# Side-chain swaps in a nanobody against an Mrr-like N-terminal domain

A surface that mixes leucines and phenylalanines with charged and polar groups poses a chemical problem: a binder has to cover the nonpolar atoms without stripping water from polar ones and leaving them unpaired. Such a site, formed by helices and adjoining loops, lies on the target here, the restriction system protein Mrr-like N-terminal domain-containing protein from an Actinomycetes bacterium.

Target sequence: MATSSSDSNLPSFNVLQEALLLMFKTFPGQSFTNLEIEKFVVQELGISDDAQKIPREKSRTELQYRLAWARTKAKGAGLIVRDGTKSWKSSP

Starting nanobody (VHH): QVQLVESGGGLVQAGGSLRLSCAASGYISSIRMMGWYRQAPGKERELVAGIFIKAGLIYYADSVKGRFTISRDNAKNTVYLQMNSLKPEDTAVYYCAAAIWGVGLEYYWGQGTQVTVSS

Backbone model:
């Protein structure tokens, strides 16, 4: 899949993952929605309005795509688990 | 090293108010989150409120929403928990917590301050 030429304005997957894990490590056992994770990461990393609007596919932005990948990687590493359809919590 | 010093606990009648303070010192530039946890006898420590320093995102437990307010004084690196409409079930040791960027993400805790709400 081709990546937008402006995706250099977004943090790397590793940086995004570290930021999203901050929520889960700070509040063990607490559940966060995909939206709550996105809002946190945007504000924590200072992601610009323009970077937030970079499209990826249909109804998804590049940031949302990368955050979905970051959550999948964190789940695969045993760091988070699903807590409902669009929510996540730290692994026990 | 980060040091957290809590103050403001005590005994109060139901319906009353208390304000907790937590001052952070030491290696404070890497603090990412500050917040308040509480632990009642025989219960697990639970999150009460938290504030993410850069994002400004504030999180409250459902049991305290509308009654408790967390705030931060950036100049003094101090967080406060204003506790209004206190109930006996709020009785607990309240701990200040900070999440800090070290080798990985590390947590630092204060010594705790007792809050007792009498009926």
């Amino acid at each position: 899949m081709a990546t937008s030429s402006s995706d250099s304005n977004l943090p790397s997957f590793n940086v995004l993952q570290e930021a999203l894990l901050l929520m889960f490590k700070t509040f063990p056992g607490q559940s966060f929605t995909n939206l709550e994770i996105e809002k946190f990461v945007v504000q924590e990393l200072g992601i610009s309005d323009d970077a937030q609007k970079i499209p990826r596919e249909k109804s998804r932005t590049e940031l949302q795509y990368r955050l979905a990948w970051a959550r999948t990687k964190a789940k695969g590493a045993g760091l988070i688990v699903r807590d409902g359809t669009k929510s996540w919590k730290s692994s026990p | 090293q980060v040091q957290l010093v809590e103050s403001g606990g005590g005994l109060v009648q139901a319906g009353g108010s208390l304000r907790l303070s937590c001052a952070a010192s030491g290696y404070i530039s890497s603090i990412r989150m500050m917040g308040w946890y509480r632990q009642a006898p025989g219960k697990e420590r639970e999150l009460v409120a938290g504030i993410f320093i850069k994002a400004g995102l504030i999180y409250y437990a459902d049991s305290v929403k509308g009654r408790f307010t967390i705030s931060r004084d950036n100049a003094k690196n101090t967080v406060y928990l204003q506790m209004n409409s206190l109930k006996p079930e709020d009785t607990a040791v309240y701990y200040c917590a900070a999440a800090i960027w070290g080798v990985g993400l590390e947590y630092y805790w204060g010594q705790g301050t007792q809050v007792t709400v009498s009926s």

All structures and outcomes come from structure prediction, and none rests on a binding measurement. Residues are numbered sequentially along each chain, not by an antibody scheme. Every swap is in the binder, and each variant is compared with the parent, the best design up to that point.

## Phe52Tyr and Ala55Tyr

Combining Phe52Tyr and Ala55Tyr in CDR2 gives a predicted loss. The swaps add a hydroxyl and a bulky ring, respectively, but neither this variant nor the starting design is placed reliably on the target, so contacts cannot explain the result. The starting design remains the parent.

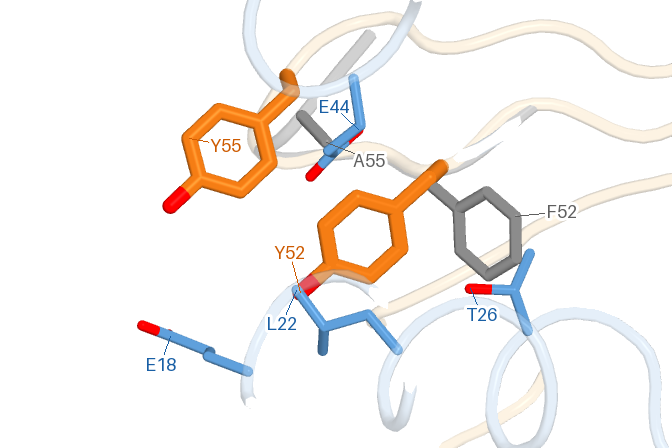
Phe52Tyr and Ala55Tyr, with the old binder laid onto the new pose, showing old side chains in gray, new ones in orange and target Glu18, Leu22, Thr26 and Glu44 in blue. Only one of the repeated predictions is pictured each time, with dashes for its possible hydrogen bonds; the discussion ignores those that don't recur across predictions.

## Val103Ser

Val103Ser in CDR3 is predicted to be neutral. The binding mode stays uncertain whether this side chain is nonpolar or polar, and the swap is not kept.

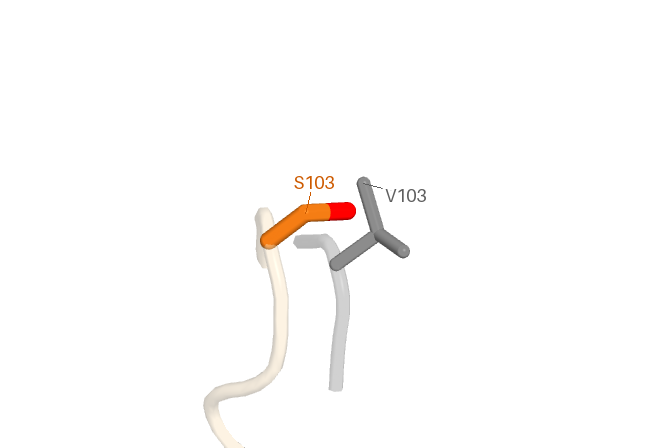
Val103Ser, with no target residue near enough to be drawn.

## Met33Leu and Leu105Tyr

The variant with Met33Leu in CDR1 and Leu105Tyr in CDR3 underperforms in silico. With no dependable model of either complex, the loss cannot be traced to the added branching or the new ring. Both swaps are dropped.

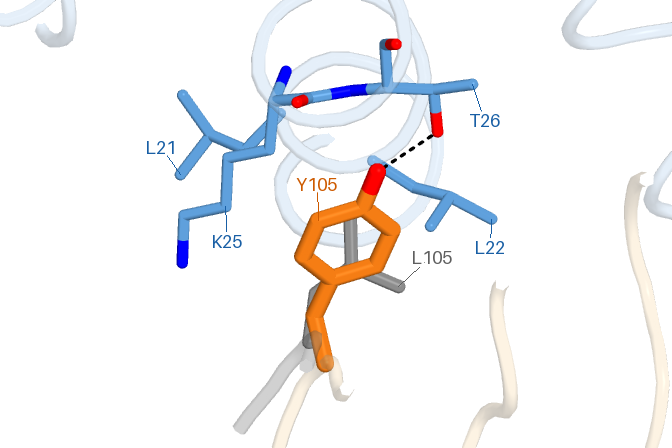
Leu105Tyr beside target Leu21, Leu22, Lys25 and Thr26.

## Lys54Arg

Lys54Arg in CDR2 comes out ahead in the prediction and is carried forward. The nanobody now takes up a defined position, although Arg54 only grazes target Gln43 and Glu44. Its broad guanidinium group may suit this acidic helix end better than the lysine amine does, but such light contact does not fully explain the gain.

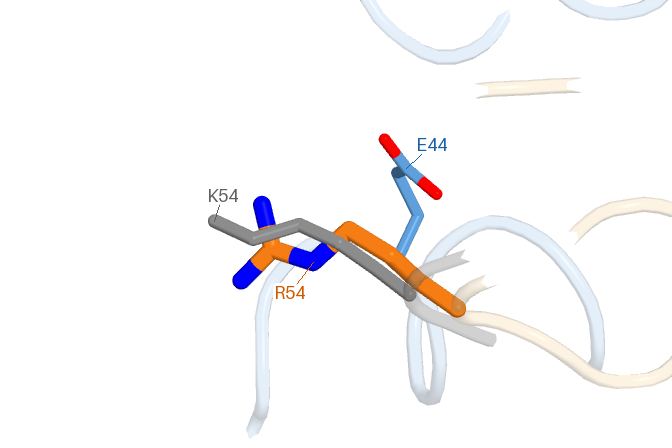
Lys54Arg near target Glu44.

## Phe52Tyr

On the new parent, Phe52Tyr leaves the prediction essentially unchanged. Binder Phe52 rests against target Met23, Thr26, Phe27 and Phe40. Tyrosine keeps these contacts, reaches target Phe32 and hydrogen-bonds to the backbone of target Met23, while binder Arg54 gains a hydrogen bond to the backbone of target Glu44. The cost of burying a hydroxyl may offset these additions. The parent keeps phenylalanine.

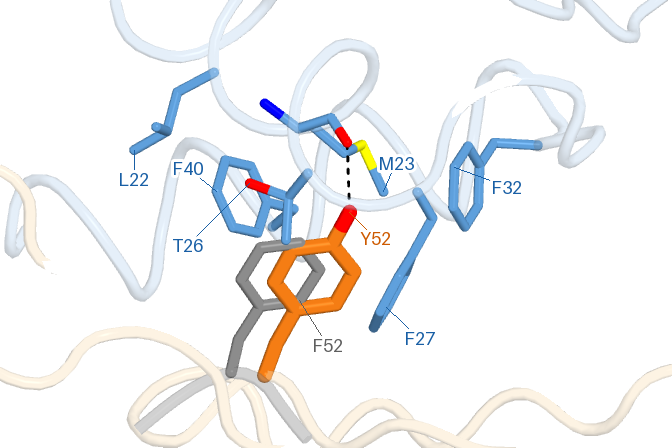
Phe52Tyr among target Leu22, Met23, Thr26, Phe27, Phe32 and Phe40.

## Leu105Val and Tyr107Ala

Together, the CDR3 swaps Leu105Val and Tyr107Ala are predicted to be deleterious and are discarded. In the parent, Leu105 lies against target Leu22, and Tyr107 hydrogen-bonds to the backbone of target Lys25. The variant has no reliable placement. Valine has less reach and alanine lacks the hydroxyl, so either could be responsible.

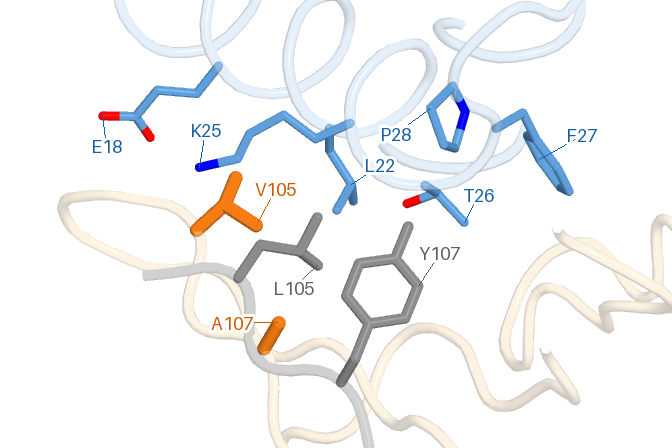
Leu105Val and Tyr107Ala with target Glu18, Leu22, Lys25, Thr26, Phe27 and Pro28.

## Phe52Leu and Ala99Asn

Pairing Phe52Leu in CDR2 with Ala99Asn in CDR3 yields a large predicted gain, and this variant becomes the parent. Leu52 retains target Thr26, Phe27 and Phe40 but trades Met23 for Leu22. Asn99 also meets target Leu22, whereas alanine has no persistent contact.

The nanobody repositions, and its Arg32 switches salt-bridge partners from target Glu44 to Glu18. Binder Leu47 moves from target Phe27 to Thr26 and Pro28, and binder Met33 also leaves Phe27. Fuller coverage of target Leu22 may underlie the gain, but neither swap can be credited alone.

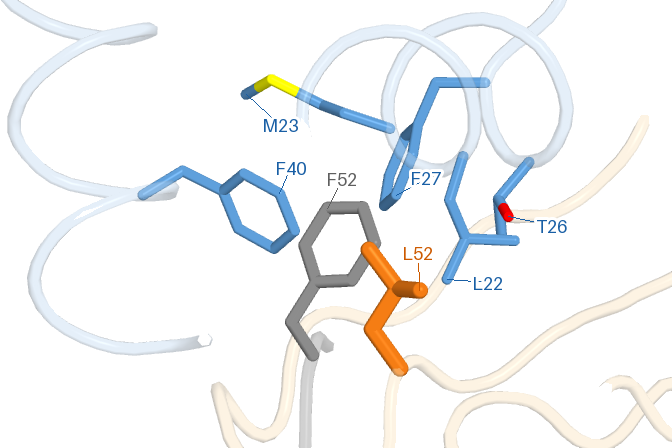
Phe52Leu facing target Leu22, Met23, Thr26, Phe27 and Phe40.

## Tyr59Val

Tyr59Val in CDR2 comes out far behind in the prediction and is not kept. Tyrosine spans target Thr26, Phe27 and Pro28, whereas valine meets target Gln30 and Phe32 in a shifted complex. Binder Arg32 leaves target Glu18 and Leu22 for a salt bridge with Glu44, and binder Met33 and Leu47 return to target Phe27. The large ring appears to support this parent's orientation.

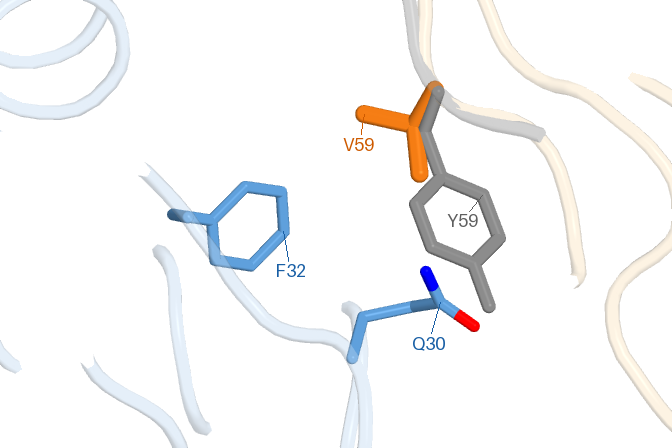
Tyr59Val near target Gln30 and Phe32, with the old binder superposed on the new pose.

## Leu57Ile

Leu57Ile in CDR2 brings a large predicted loss, so leucine stays. Leucine touches target Phe27, and isoleucine touches both Phe27 and Phe40. The contacts do not explain the loss, though branching closer to the backbone might strain the local fold.

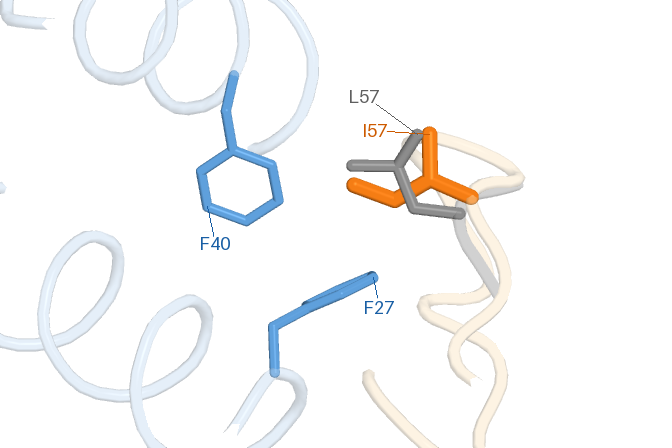
Leu57Ile next to target Phe27 and Phe40.

## Arg54Lys

The reversion Arg54Lys comes out level with the parent in the prediction. Both side chains lean on target Glu44, but only arginine hydrogen-bonds to its backbone. That bond seems to matter little here, and arginine's earlier advantage apparently depends on the surrounding sequence. Arg54 is retained.

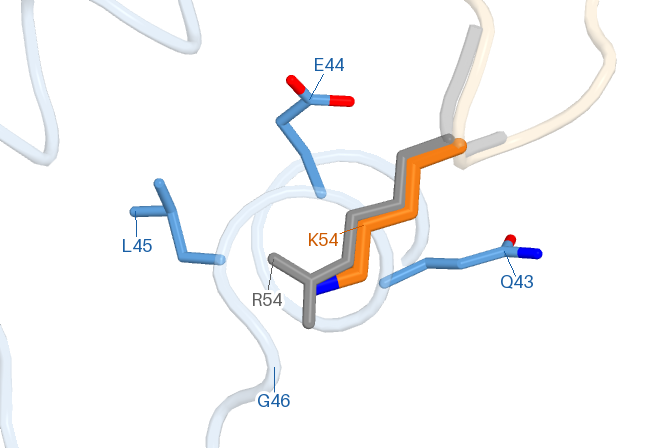
Arg54Lys alongside target Gln43, Glu44, Leu45 and Gly46.

## Tyr59Val and Trp101Tyr

With Tyr59Val and the CDR3 swap Trp101Tyr, the nanobody underperforms badly in silico, and neither is kept. Position 59 again moves from target Thr26, Phe27 and Pro28 to Gln30 and Phe32. Trp101 covers target Val15 and Leu45, while Tyr101 meets Glu44 instead. The complex rearranges, and binder Arg32 exchanges target Glu18 for Glu44. Because Tyr59Val alone is already very costly, this variant says little about position 101.

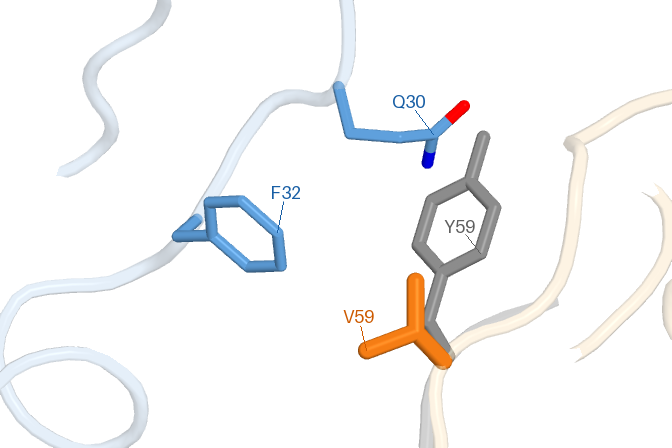
Tyr59Val with target Gln30 and Phe32, the old binder overlaid on the new pose.

## Trp101Tyr

By itself, Trp101Tyr is predicted to be strongly deleterious, and tryptophan stays. The variant no longer settles into a dependable position. The smaller, more polar phenol probably cannot replace the indole across the nonpolar side chains of target Val15 and Leu45.

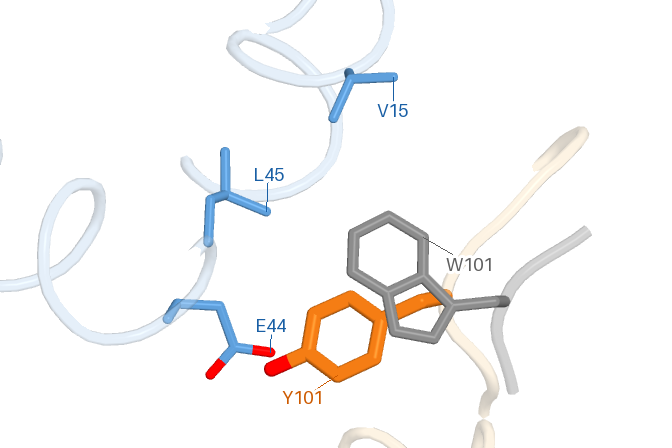
Trp101Tyr near target Val15, Glu44 and Leu45, with the variant laid onto the parent's pose.

## Leu52Gln and Leu105Ile

A large predicted loss follows from Leu52Gln with Leu105Ile, and the parent stands. Its Leu52 sits among target Leu22, Thr26, Phe27 and Phe40, while its Leu105 covers target Leu21 and Leu22 and uses its backbone to hydrogen-bond to target Lys25. The variant's placement is uncertain. An amide in a largely nonpolar patch is a plausible cause, as is the altered shape at 105.

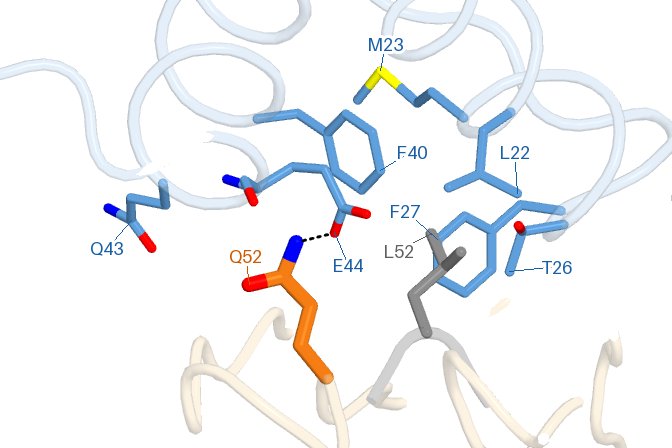
Leu52Gln amid target Leu22, Met23, Thr26, Phe27 and Phe40.

## Arg32Lys and Arg54Val

Arg32Lys in CDR1 plus Arg54Val falls far behind in the prediction and is set aside. In the parent, Arg32 pairs with target Glu18 and lies along target Leu22, and Arg54 hydrogen-bonds to the backbone of target Glu44. No trustworthy complex emerges for the variant. Lysine offers fewer hydrogen-bond donors and valine removes a charge, either of which could weaken the match to these glutamates.

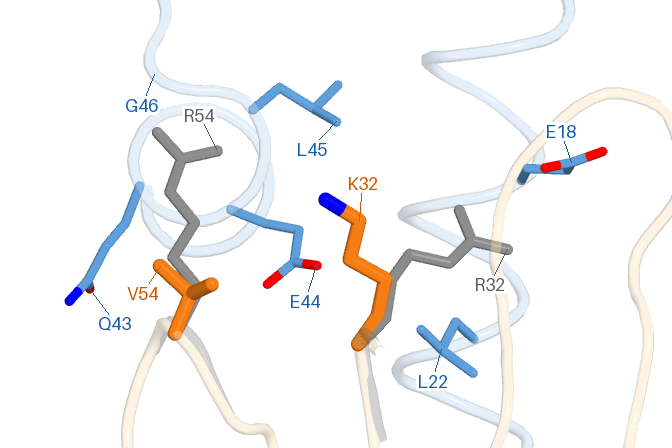
Arg32Lys and Arg54Val near target Glu18, Leu22, Gln43 and Glu44, with the variant laid onto the parent's pose.

## Leu52Phe and Tyr59Val

Leu52Phe combined with Tyr59Val outperforms the parent in silico, and both swaps are carried forward. Phe52 keeps the leucine's contacts and adds target Met23. Val59 gives up target Thr26 and Pro28 for Gln30 and Phe32, this time staying on Phe27. Binder Arg32 gains a salt bridge to target Glu44 while holding Glu18. In the binder framework, Tyr37 gains a hydrogen bond to the backbone of target Thr26 as Leu47 leaves that residue.

This variant differs from the single Tyr59Val variant only at position 52, so phenylalanine there turns a large predicted loss into a gain. A larger side chain at 52 may complement a smaller one at 59 around target Phe27.

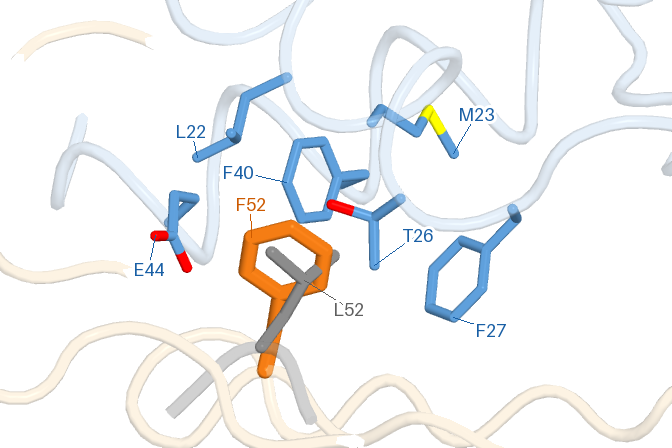
Leu52Phe against target Leu22, Met23, Thr26, Phe27, Phe40 and Glu44.

## Ala55Ser

Ala55Ser in CDR2 is predicted to be highly deleterious and is dropped. Alanine nestles against target Phe40, Gln43 and Glu44, with its backbone hydrogen-bonded to Glu44. Serine contacts only target Gln43, which takes over that bond. Although binder Arg54 gains a hydrogen bond to the backbone of target Glu44, binder Tyr37 loses its bond to target Thr26 and binder Leu47 leaves target Pro28. The hydroxyl seems to suit this snug site poorly, with effects across the interface.

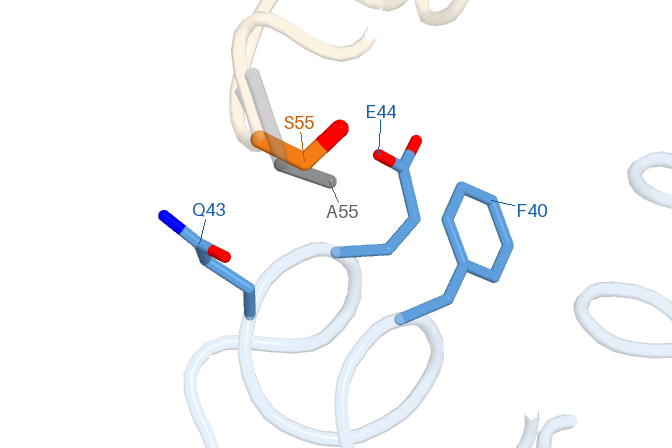
Ala55Ser beside target Phe40, Gln43 and Glu44.

## Arg54Glu and Val59Ser

Arg54Glu with Val59Ser gives a predicted loss, leaving the parent in place. Arg54 only brushes target Gln43 through Gly46, whereas Glu54 lies against target Glu44. Ser59 keeps target Phe27 and hydrogen-bonds to Gln30 but loses Phe32. Elsewhere, the backbone of binder Tyr60 bonds to target Gln30, binder Leu57 reaches target Met23, and binder Tyr107 leaves target Leu22. Charge repulsion, reduced nonpolar coverage or both may outweigh the new contacts.

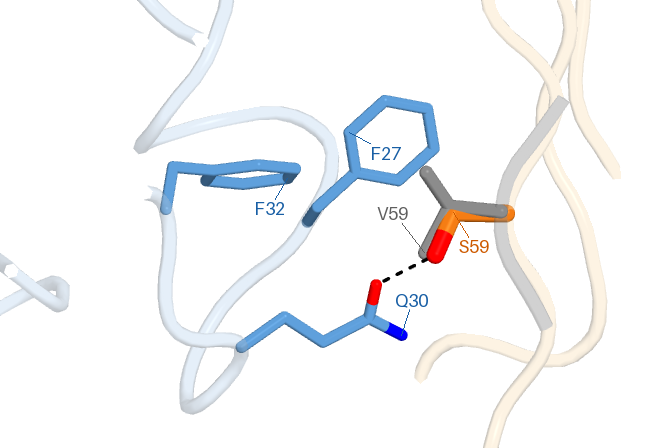
Val59Ser near target Phe27, Gln30 and Phe32.

## The resulting design and what the predictions favor

The best design overall is the Leu52Phe and Tyr59Val variant. With Phe52 restored, it differs from the start by Lys54Arg, Tyr59Val and Ala99Asn. It comes out far ahead of the start in the prediction, with a confidently modelled interface.

Final sequence: QVQLVESGGGLVQAGGSLRLSCAASGYISSIRMMGWYRQAPGKERELVAGIFIRAGLIVYADSVKGRFTISRDNAKNTVYLQMNSLKPEDTAVYYCAANIWGVGLEYYWGQGTQVTVSS

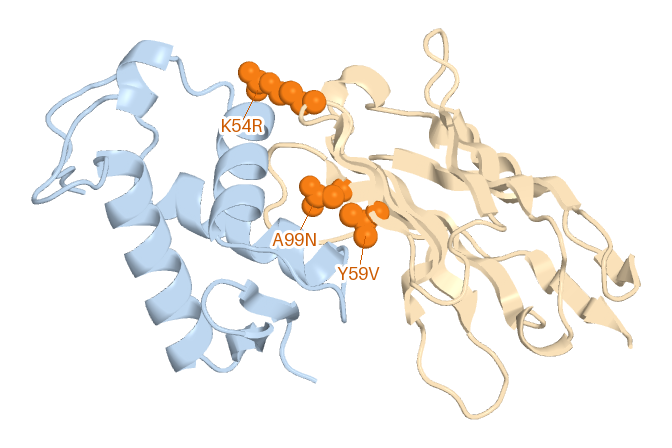
The final complex, with the target in pale blue, the binder in pale orange and the side chains that differ from the start as orange spheres.

The predictions favor close nonpolar coverage of target Leu22, Met23, Phe27 and Phe40. Binder Phe52 is central, flanked by Leu57, Val59 and a small Ala55, with framework Leu47 also on target Phe27. Positions 52 and 59 are best chosen together, since Val59 is favored with Phe52 and disfavored with Leu52. In CDR3, the preferred design places the broad ring of Trp101 over target Leu45 and gathers Asn99, Leu105 and Tyr107 around target Leu22, although these last three are never varied singly.

Around this core, the favored design has Arg32 bridging target Glu18 and Glu44, a basic residue at 54, and Tyr37 and Tyr107 hydrogen-bonded to the backbone of target Thr26. The predictions argue against serine at 55, isoleucine at 57 and tyrosine at 101. Paired swaps more tentatively warn against glutamine at 52, an acid at 54 and smaller side chains at 105 and 107. Added hydrogen bonds do not by themselves ensure a predicted gain on this surface.